Substitutions in a minibinder for the bacterial ATP synthase epsilon chain

The binder covers a face of the bacterial ATP synthase epsilon chain built from beta strands and their connecting loops. Valines and leucines mingle there with serines and threonines, and several charged side chains lie among and around them. The binder has 68 residues and lays its first and third helices across this surface.

Target sequence: MNNASFPLNIVTPAKIVKKDITYIRVKDETGFFGILKGHANFLTVLAPSLVYYTDSSGKEIFLAIDEGLLSVREGTVTITSKEVFESDDAEKLAEIIDNTLAKRDKSEMAFREMFEGIERSFMEKTIKLVKGRA

Starting binder: SDEAFEVLEELAEYIEELADELPDDDDDEFIDALYDAFDDGADSDFFVLLARLIRAVRRIQRRRRRRR

Backbone model:
Amino acid sequence: MNNASFPLNIVTPAKIVKKDITYIRVKDETGFFGILKGHANFLTVLAPSLVYYTDSSGKEIFLAIDEGLLSVREGTVTITSKEVFESDDAEKLAEIIDNTLAKRDKSEMAFREMFEGIERSFMEKTIKLVKGRA
Amino acid sequence: SDEAFEVLEELAEYIEELADELPDDDDDEFIDALYDAFDDGADSDFFVLLARLIRAVRRIQRRRRRRR
């Protein structure tokens, strides 16, 4: 039964966020894939991407993740990245990213290109593709 | 913070475990250099350590693909 929760740790230089989740979808070099409770031990490189997890109440939380690592070890998922932005609202996430990037050097072109020009409609279309919508 | 660096150290240990499953060659020397970066005598930036871990994982993944 894969609706049970498991721990997610999100680690960046600024902070560590700990959550109980029921599902997370992420992206590595092979593409998008999902992790449920009971996933085997695993380690991969995360691509800069827009993804999501589902919390214990069934709510979907969007994540904008820079290049990093994802590990699954003994049932705990850990994401370690230079930058992770999080919001339960696509418009708020776009606003957070815009505010942060407005104060940044232009040296991070790949990450900037992924999030540059994020508008509500574009964000919604991208999220639908990530979720593999029905 | 100290907790974030502890996560990086745990990842380095896990990478070392995965590397031990592969033939000894350039990866062992790279893993040794990675471990040395976590010694007390090095001022290591989180970004530098994370980048080194990412490179190590990519090397391991390439080797696993070749071992089919």

All structures and binding outcomes here are computed, and none has been measured. Each candidate is made from the running best and compared with it, beginning with the starting binder. Substitutions always refer to the binder.

1. What does F47→N do in helix 3? Result: The candidate is a better predicted binder and becomes the running best. The phenylalanine lies against target P13 and K82, while the asparagine keeps only K82. A small polar amide may suit a place beside a charged loop residue better than an aromatic ring does, though no new contact accounts for the gain.

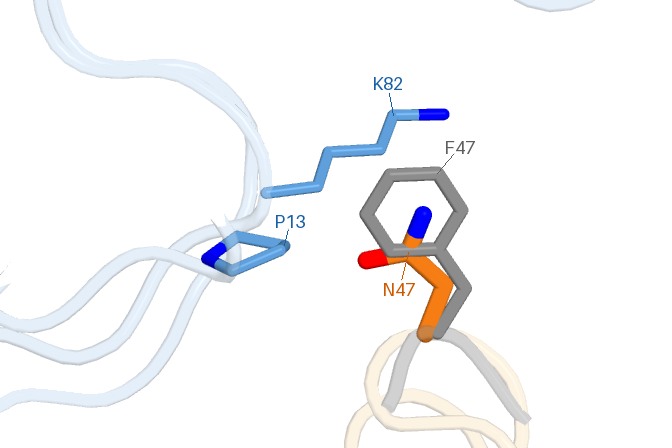
F47→N beside target P13 and K82, with the old side chain in gray, the new one in orange and target residues in blue. Only one of the repeated predictions is pictured each time, with dashes for its possible hydrogen bonds; only those that persist from model to model count as bonds in the text.

2. How does the neighboring substitution F46→D fare? Result: Computed binding goes down, and F46 stays. Its ring spans target V11, T12, P13 and T80, of which aspartate reaches only P13. Binder Y14 also loses a hydrogen bond to the backbone of target V72. A short, acidic side chain seems a poor match for this uncharged patch.

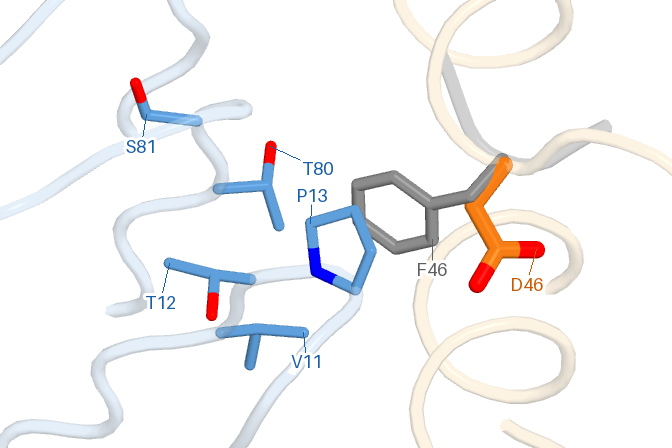
F46→D with target V11, T12, P13, T80 and S81.

3. What follows from R65→N, near the end of helix 3? Result: Computed binding is about level, so the running best stands. The arginine forms a salt bridge with target E29, whereas the asparagine finds no lasting partner. The bridge apparently adds little, as is common for charge pairs exposed to water.

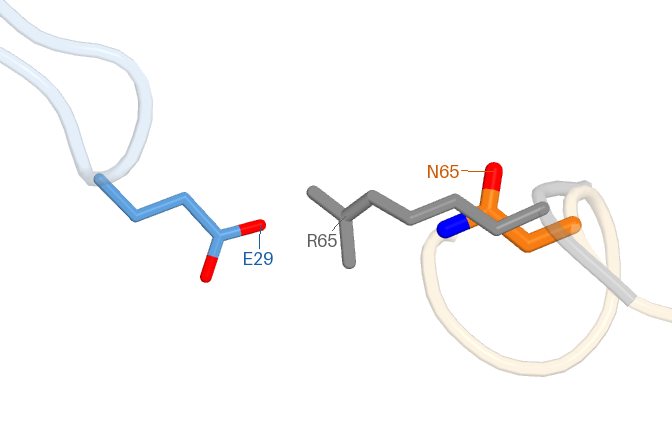
R65→N with target E29.

4. What happens with F46→S + V57→K, both in helix 3? Result: This is a far poorer predicted binder, and neither substitution is kept. The candidate cannot be placed reliably on the target, so its contacts are unknown. Beforehand, F46 covers the patch around target P13, and V57 nestles among target L43, T44, V45 and L69. Serine removes a broad ring and lysine brings charge to a mostly hydrophobic site; either or both could be responsible.

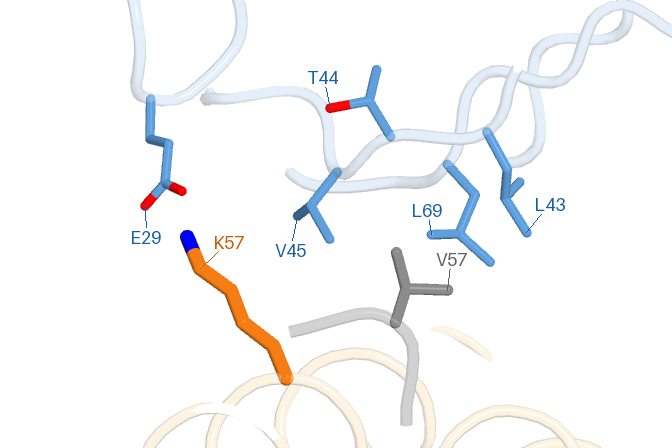
V57→K, with the candidate laid onto the earlier design's pose, near target E29, L43, T44, V45 and L69.

5. Where does Y14→Q + V48→D lead, with changes in helices 1 and 3? Result: Computed binding goes up, and both substitutions enter the running best. The tyrosine touches target F42, L43, S71 and R73 and hydrogen-bonds to the backbone of F42 and V72. The slimmer glutamine hydrogen-bonds to S71 and still rests against R73, a plausible fit for these polar neighbors. Position 48 has no persistent target contact as either valine or aspartate, but the gain cannot be assigned to one member of the pair.

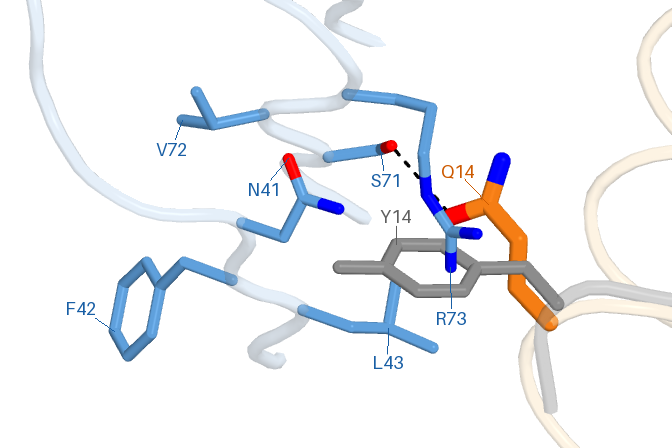
Y14→Q with target F42, L43, S71, V72 and R73.

6. What comes of E29→P + A37→V in helix 2? Result: Predicted binding hardly moves, and the pair is set aside. Neither binder position engages the target before or after, which probably explains the indifference, even though proline can disturb a helix.

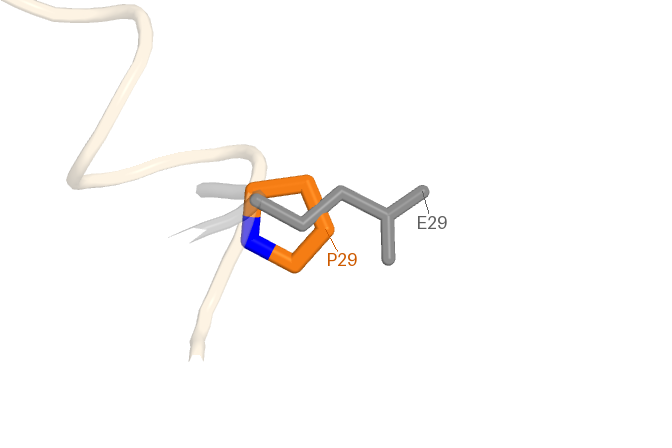
E29→P in the binder, with no target residue close enough to be drawn.

7. What is the effect of shortening an acidic side chain in helix 1 with E3→D? Result: The candidate is neither a better nor a poorer predicted binder, and E3 remains. Glutamate leans on target I16 and forms a salt bridge with target K18. Aspartate keeps the charge but loses the bridge and only grazes I16, suggesting that these contacts at the helix tip matter little.

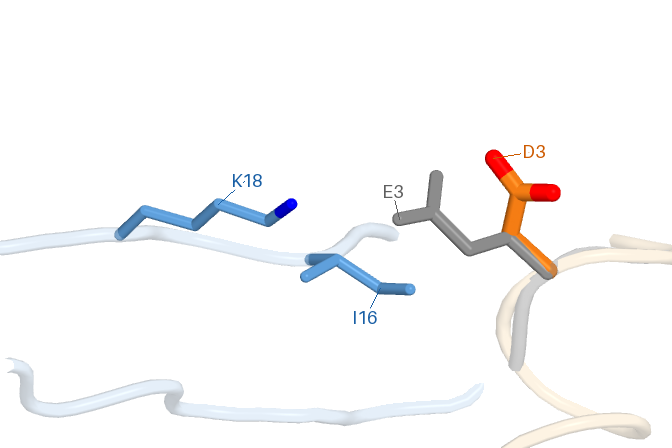
E3→D with target I16 and K18.

8. How does N47→G + L50→W turn out in helix 3? Result: It is a poorer predicted binder and is dropped. Glycine all but gives up the asparagine's contact with target K82. Leucine sits against target L69, T80 and S81; tryptophan leaves L69, keeps the other two, adds E67, G68 and K82, and hydrogen-bonds to T80. Meanwhile binder F46 loses target T80, and binder I54 loses target E67. The large ring may crowd its neighbors, or glycine may loosen the helix. Either way, added contacts do not guarantee better computed binding.

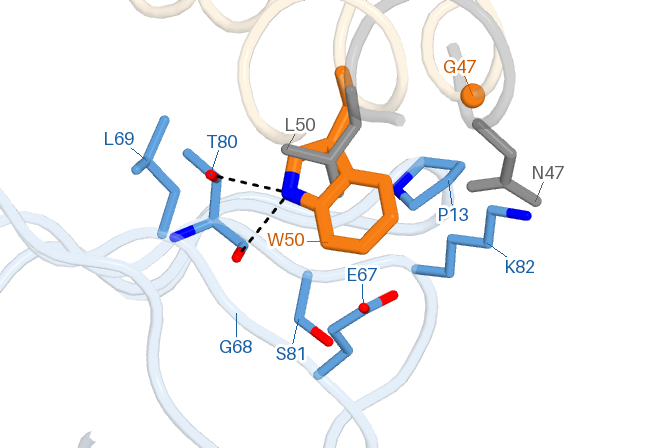
N47→G + L50→W with target P13, E67, G68, L69, T80, S81 and K82.

9. What about the chemically conservative pair V7→L + I54→L? Result: Computed binding goes down, leaving the running best as it is. In helix 1, position 7 trades target V11 for I16. In helix 3, L54 meets the same target residues as I54: V45, E67, G68 and L69. Target L69 also gains binder L11 as a partner and loses binder L50. Side-chain shape may matter here, but these exchanges do not clearly explain the decline.

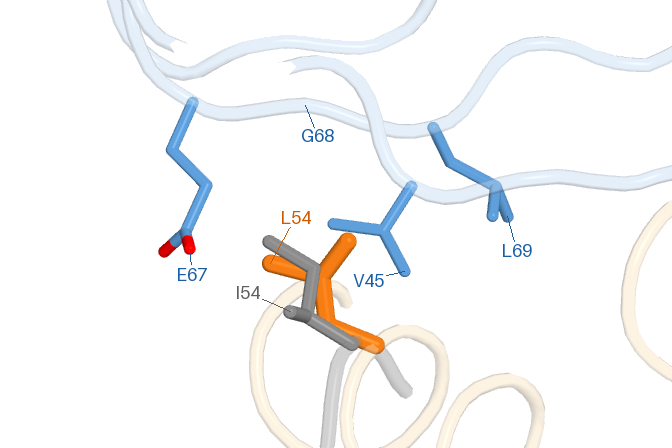
I54→L with target V45, E67, G68 and L69.

10. How does helix 1 respond to E3→G + L11→Q? Result: There is no real change in computed binding, and neither is carried forward. Glycine loses the bridge to target K18 and only brushes I16. Glutamine keeps the leucine's contact with target T80, adds L69, and hydrogen-bonds to S71 and T80. Binder L8 now reaches T80, while binder Q14 shifts its hydrogen bonding from target S71 to the backbone of F42 and V72. The target's hydroxyl groups seem able to accommodate an amide at position 11, with no net benefit in this pair.

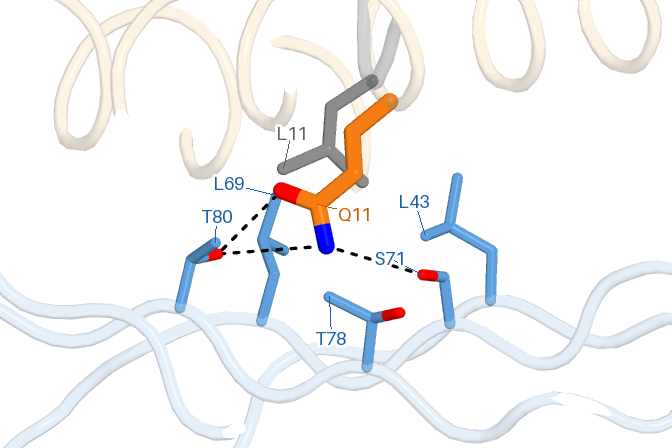
L11→Q with target L43, L69, S71, T78 and T80.

11. What does I15→S + L53→F bring, in helices 1 and 3? Result: Computed binding goes down sharply, and the candidate is discarded. No trustworthy bound arrangement emerges. In the running best, I15 only skims target L43 and L53 only skims target L69, so lost target contacts explain little. These residues may instead support the binder's own core, which a small polar serine or a bulky ring could upset.

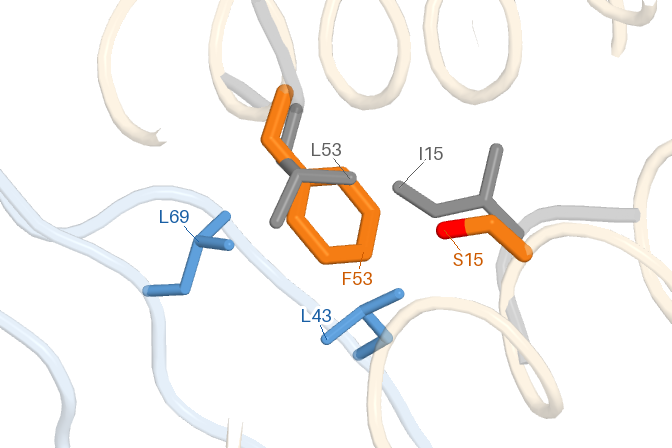
I15→S + L53→F with target L43 and L69.

12. What happens when A51→D adds a negative charge to helix 3? Result: The two designs are about equal as predicted binders, so A51 stays. Alanine makes no regular contact with the target. Aspartate forms a salt bridge with target K82 but also comes close to the negative charge of target E67, and the attraction and repulsion may offset each other.

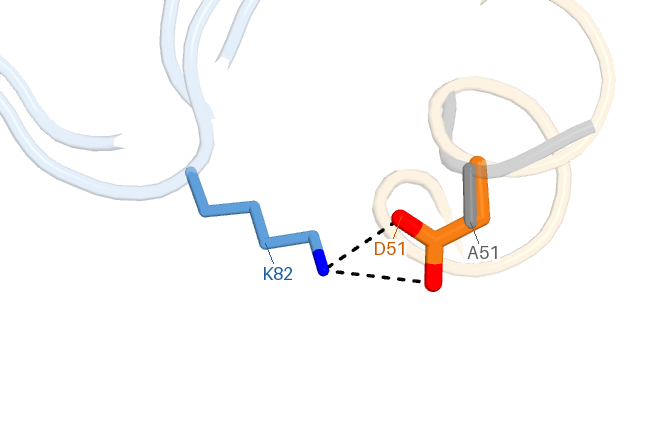
A51→D with target K82.

13. How do helices 1 and 3 take Q14→L + I54→Y? Result: The candidate is a much poorer predicted binder and goes no further. Leucine touches target L43 but gives up the glutamine's hydrogen bond to S71 and its contact with R73. Tyrosine keeps target V45 and E67 while losing G68 and L69, and binder R58 loses its salt bridge to E67. The ring may be too large for the isoleucine's place, and losing the polar group at position 14 may also contribute.

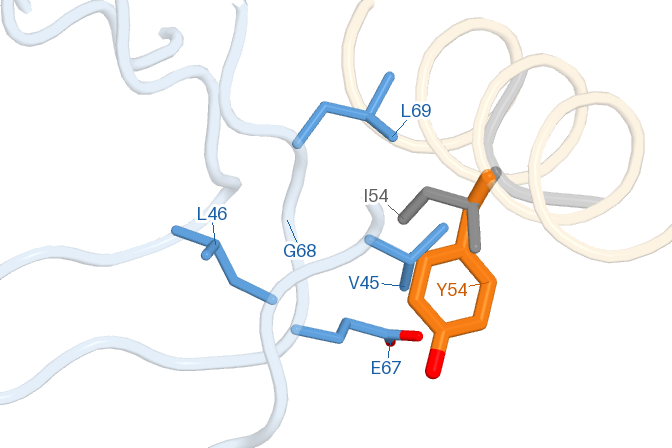
I54→Y with target V45, L46, E67, G68 and L69.

14. What is the outcome of A4→I + F46→R, in helices 1 and 3? Result: Computed binding goes up, making this the running best with both substitutions. Alanine is only in glancing contact with target V11, T12 and I16, whereas isoleucine lies along P13, A14, K15 and I16. Arginine surrenders the phenylalanine's contacts with V11, T12 and T80, but stays against P13 and hydrogen-bonds to its backbone. Binder N47 moves from target K82 to P13, and binder L50 exchanges target L69 for K82. Fuller coverage of the P13 loop and the new hydrogen bond could both help, and their shares cannot be separated.

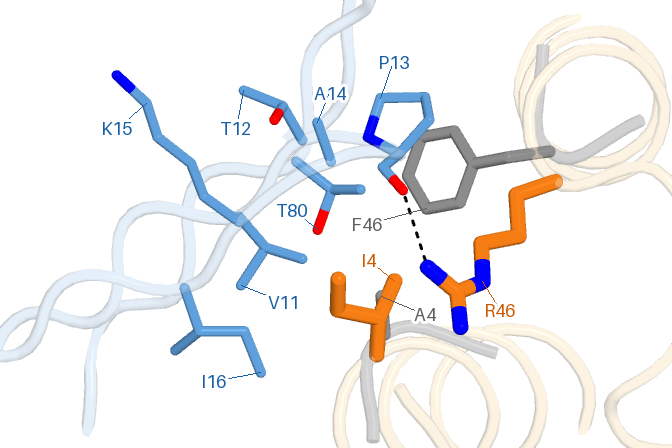
A4→I + F46→R with target V11, T12, P13, A14, K15, I16 and T80.

15. What does V57→E do in helix 3? Result: A large fall in computed binding follows, and valine is retained. Valine contacts target L43, T44, V45 and L69; glutamate keeps only V45 and L69, and the binder shifts on the target. Binder I54 loses V45, and binder Q61 loses its hydrogen bond to T44. This hydrophobic site probably tolerates charge badly, which also fits the earlier candidate containing V57→K.

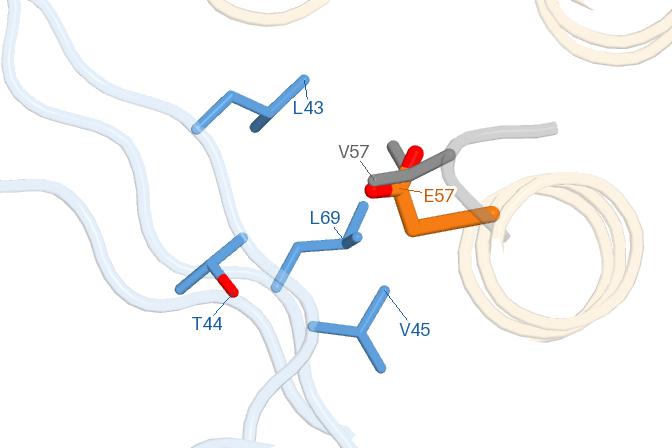
V57→E with target L43, T44, V45 and L69.

16. How does A51→D fare now that I4 and R46 are present? Result: Computed binding is essentially unchanged, and the substitution is not adopted. Where alanine has no lasting contact, aspartate again bridges to target K82, while binder L18 loses touch with target L43. The bridge brings no net gain in either background, so repulsion from E67 may not be the whole explanation.

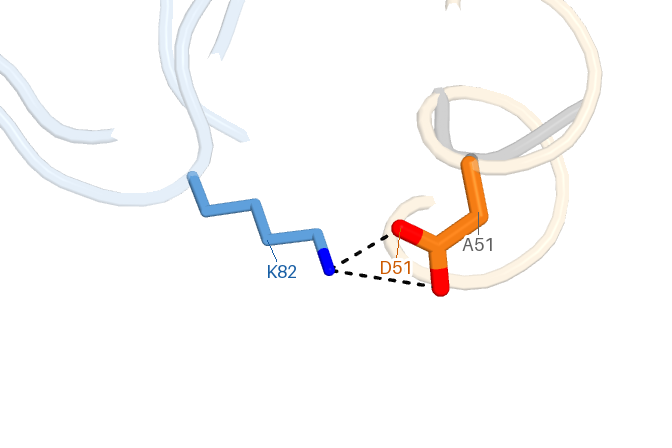
A51→D with target K82.

The best design overall is candidate 14, which carries A4→I + Y14→Q + F46→R + F47→N + V48→D. It is a far better predicted binder than the start, and its interface is modelled with confidence.

Final binder: SDEIFEVLEELAEQIEELADELPDDDDDEFIDALYDAFDDGADSDRNDLLARLIRAVRRIQRRRRRRR

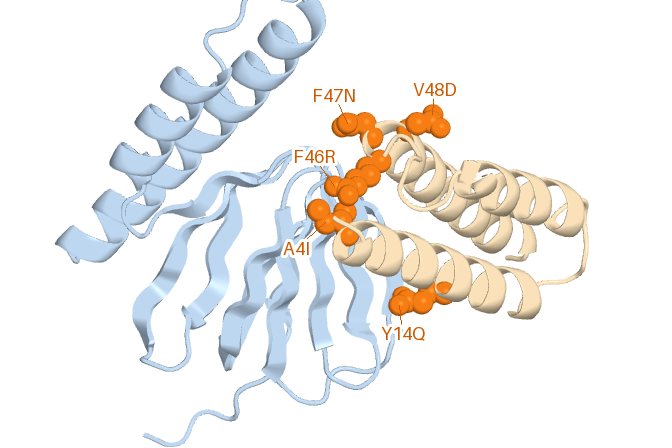
The whole final complex, with the target in pale blue, the binder in pale orange and the side chains that differ from the start as orange spheres.

What, then, does this target want? The predictions favor compact hydrophobic side chains where helix 3 crosses the strands: V57 against target L43, T44, V45 and L69, I54 against V45, G68 and L69, and L50 against T80 and S81. Charge at 57 is the clearest thing to avoid. Large rings at 50, 53 or 54 and serine at 15 appear only in poorer predicted binders, though always alongside another substitution.

Around the target's P13 loop, the predictions favor hydrophobic I4 together with long, hydrogen-bonding R46, and a small amide at 47; aspartate at 46 is disfavored. Beside target S71 and R73, they favor polar Q14, adopted together with D48. The salt bridges from binder positions 3 and 65, and the one available at 51, make little difference to computed binding.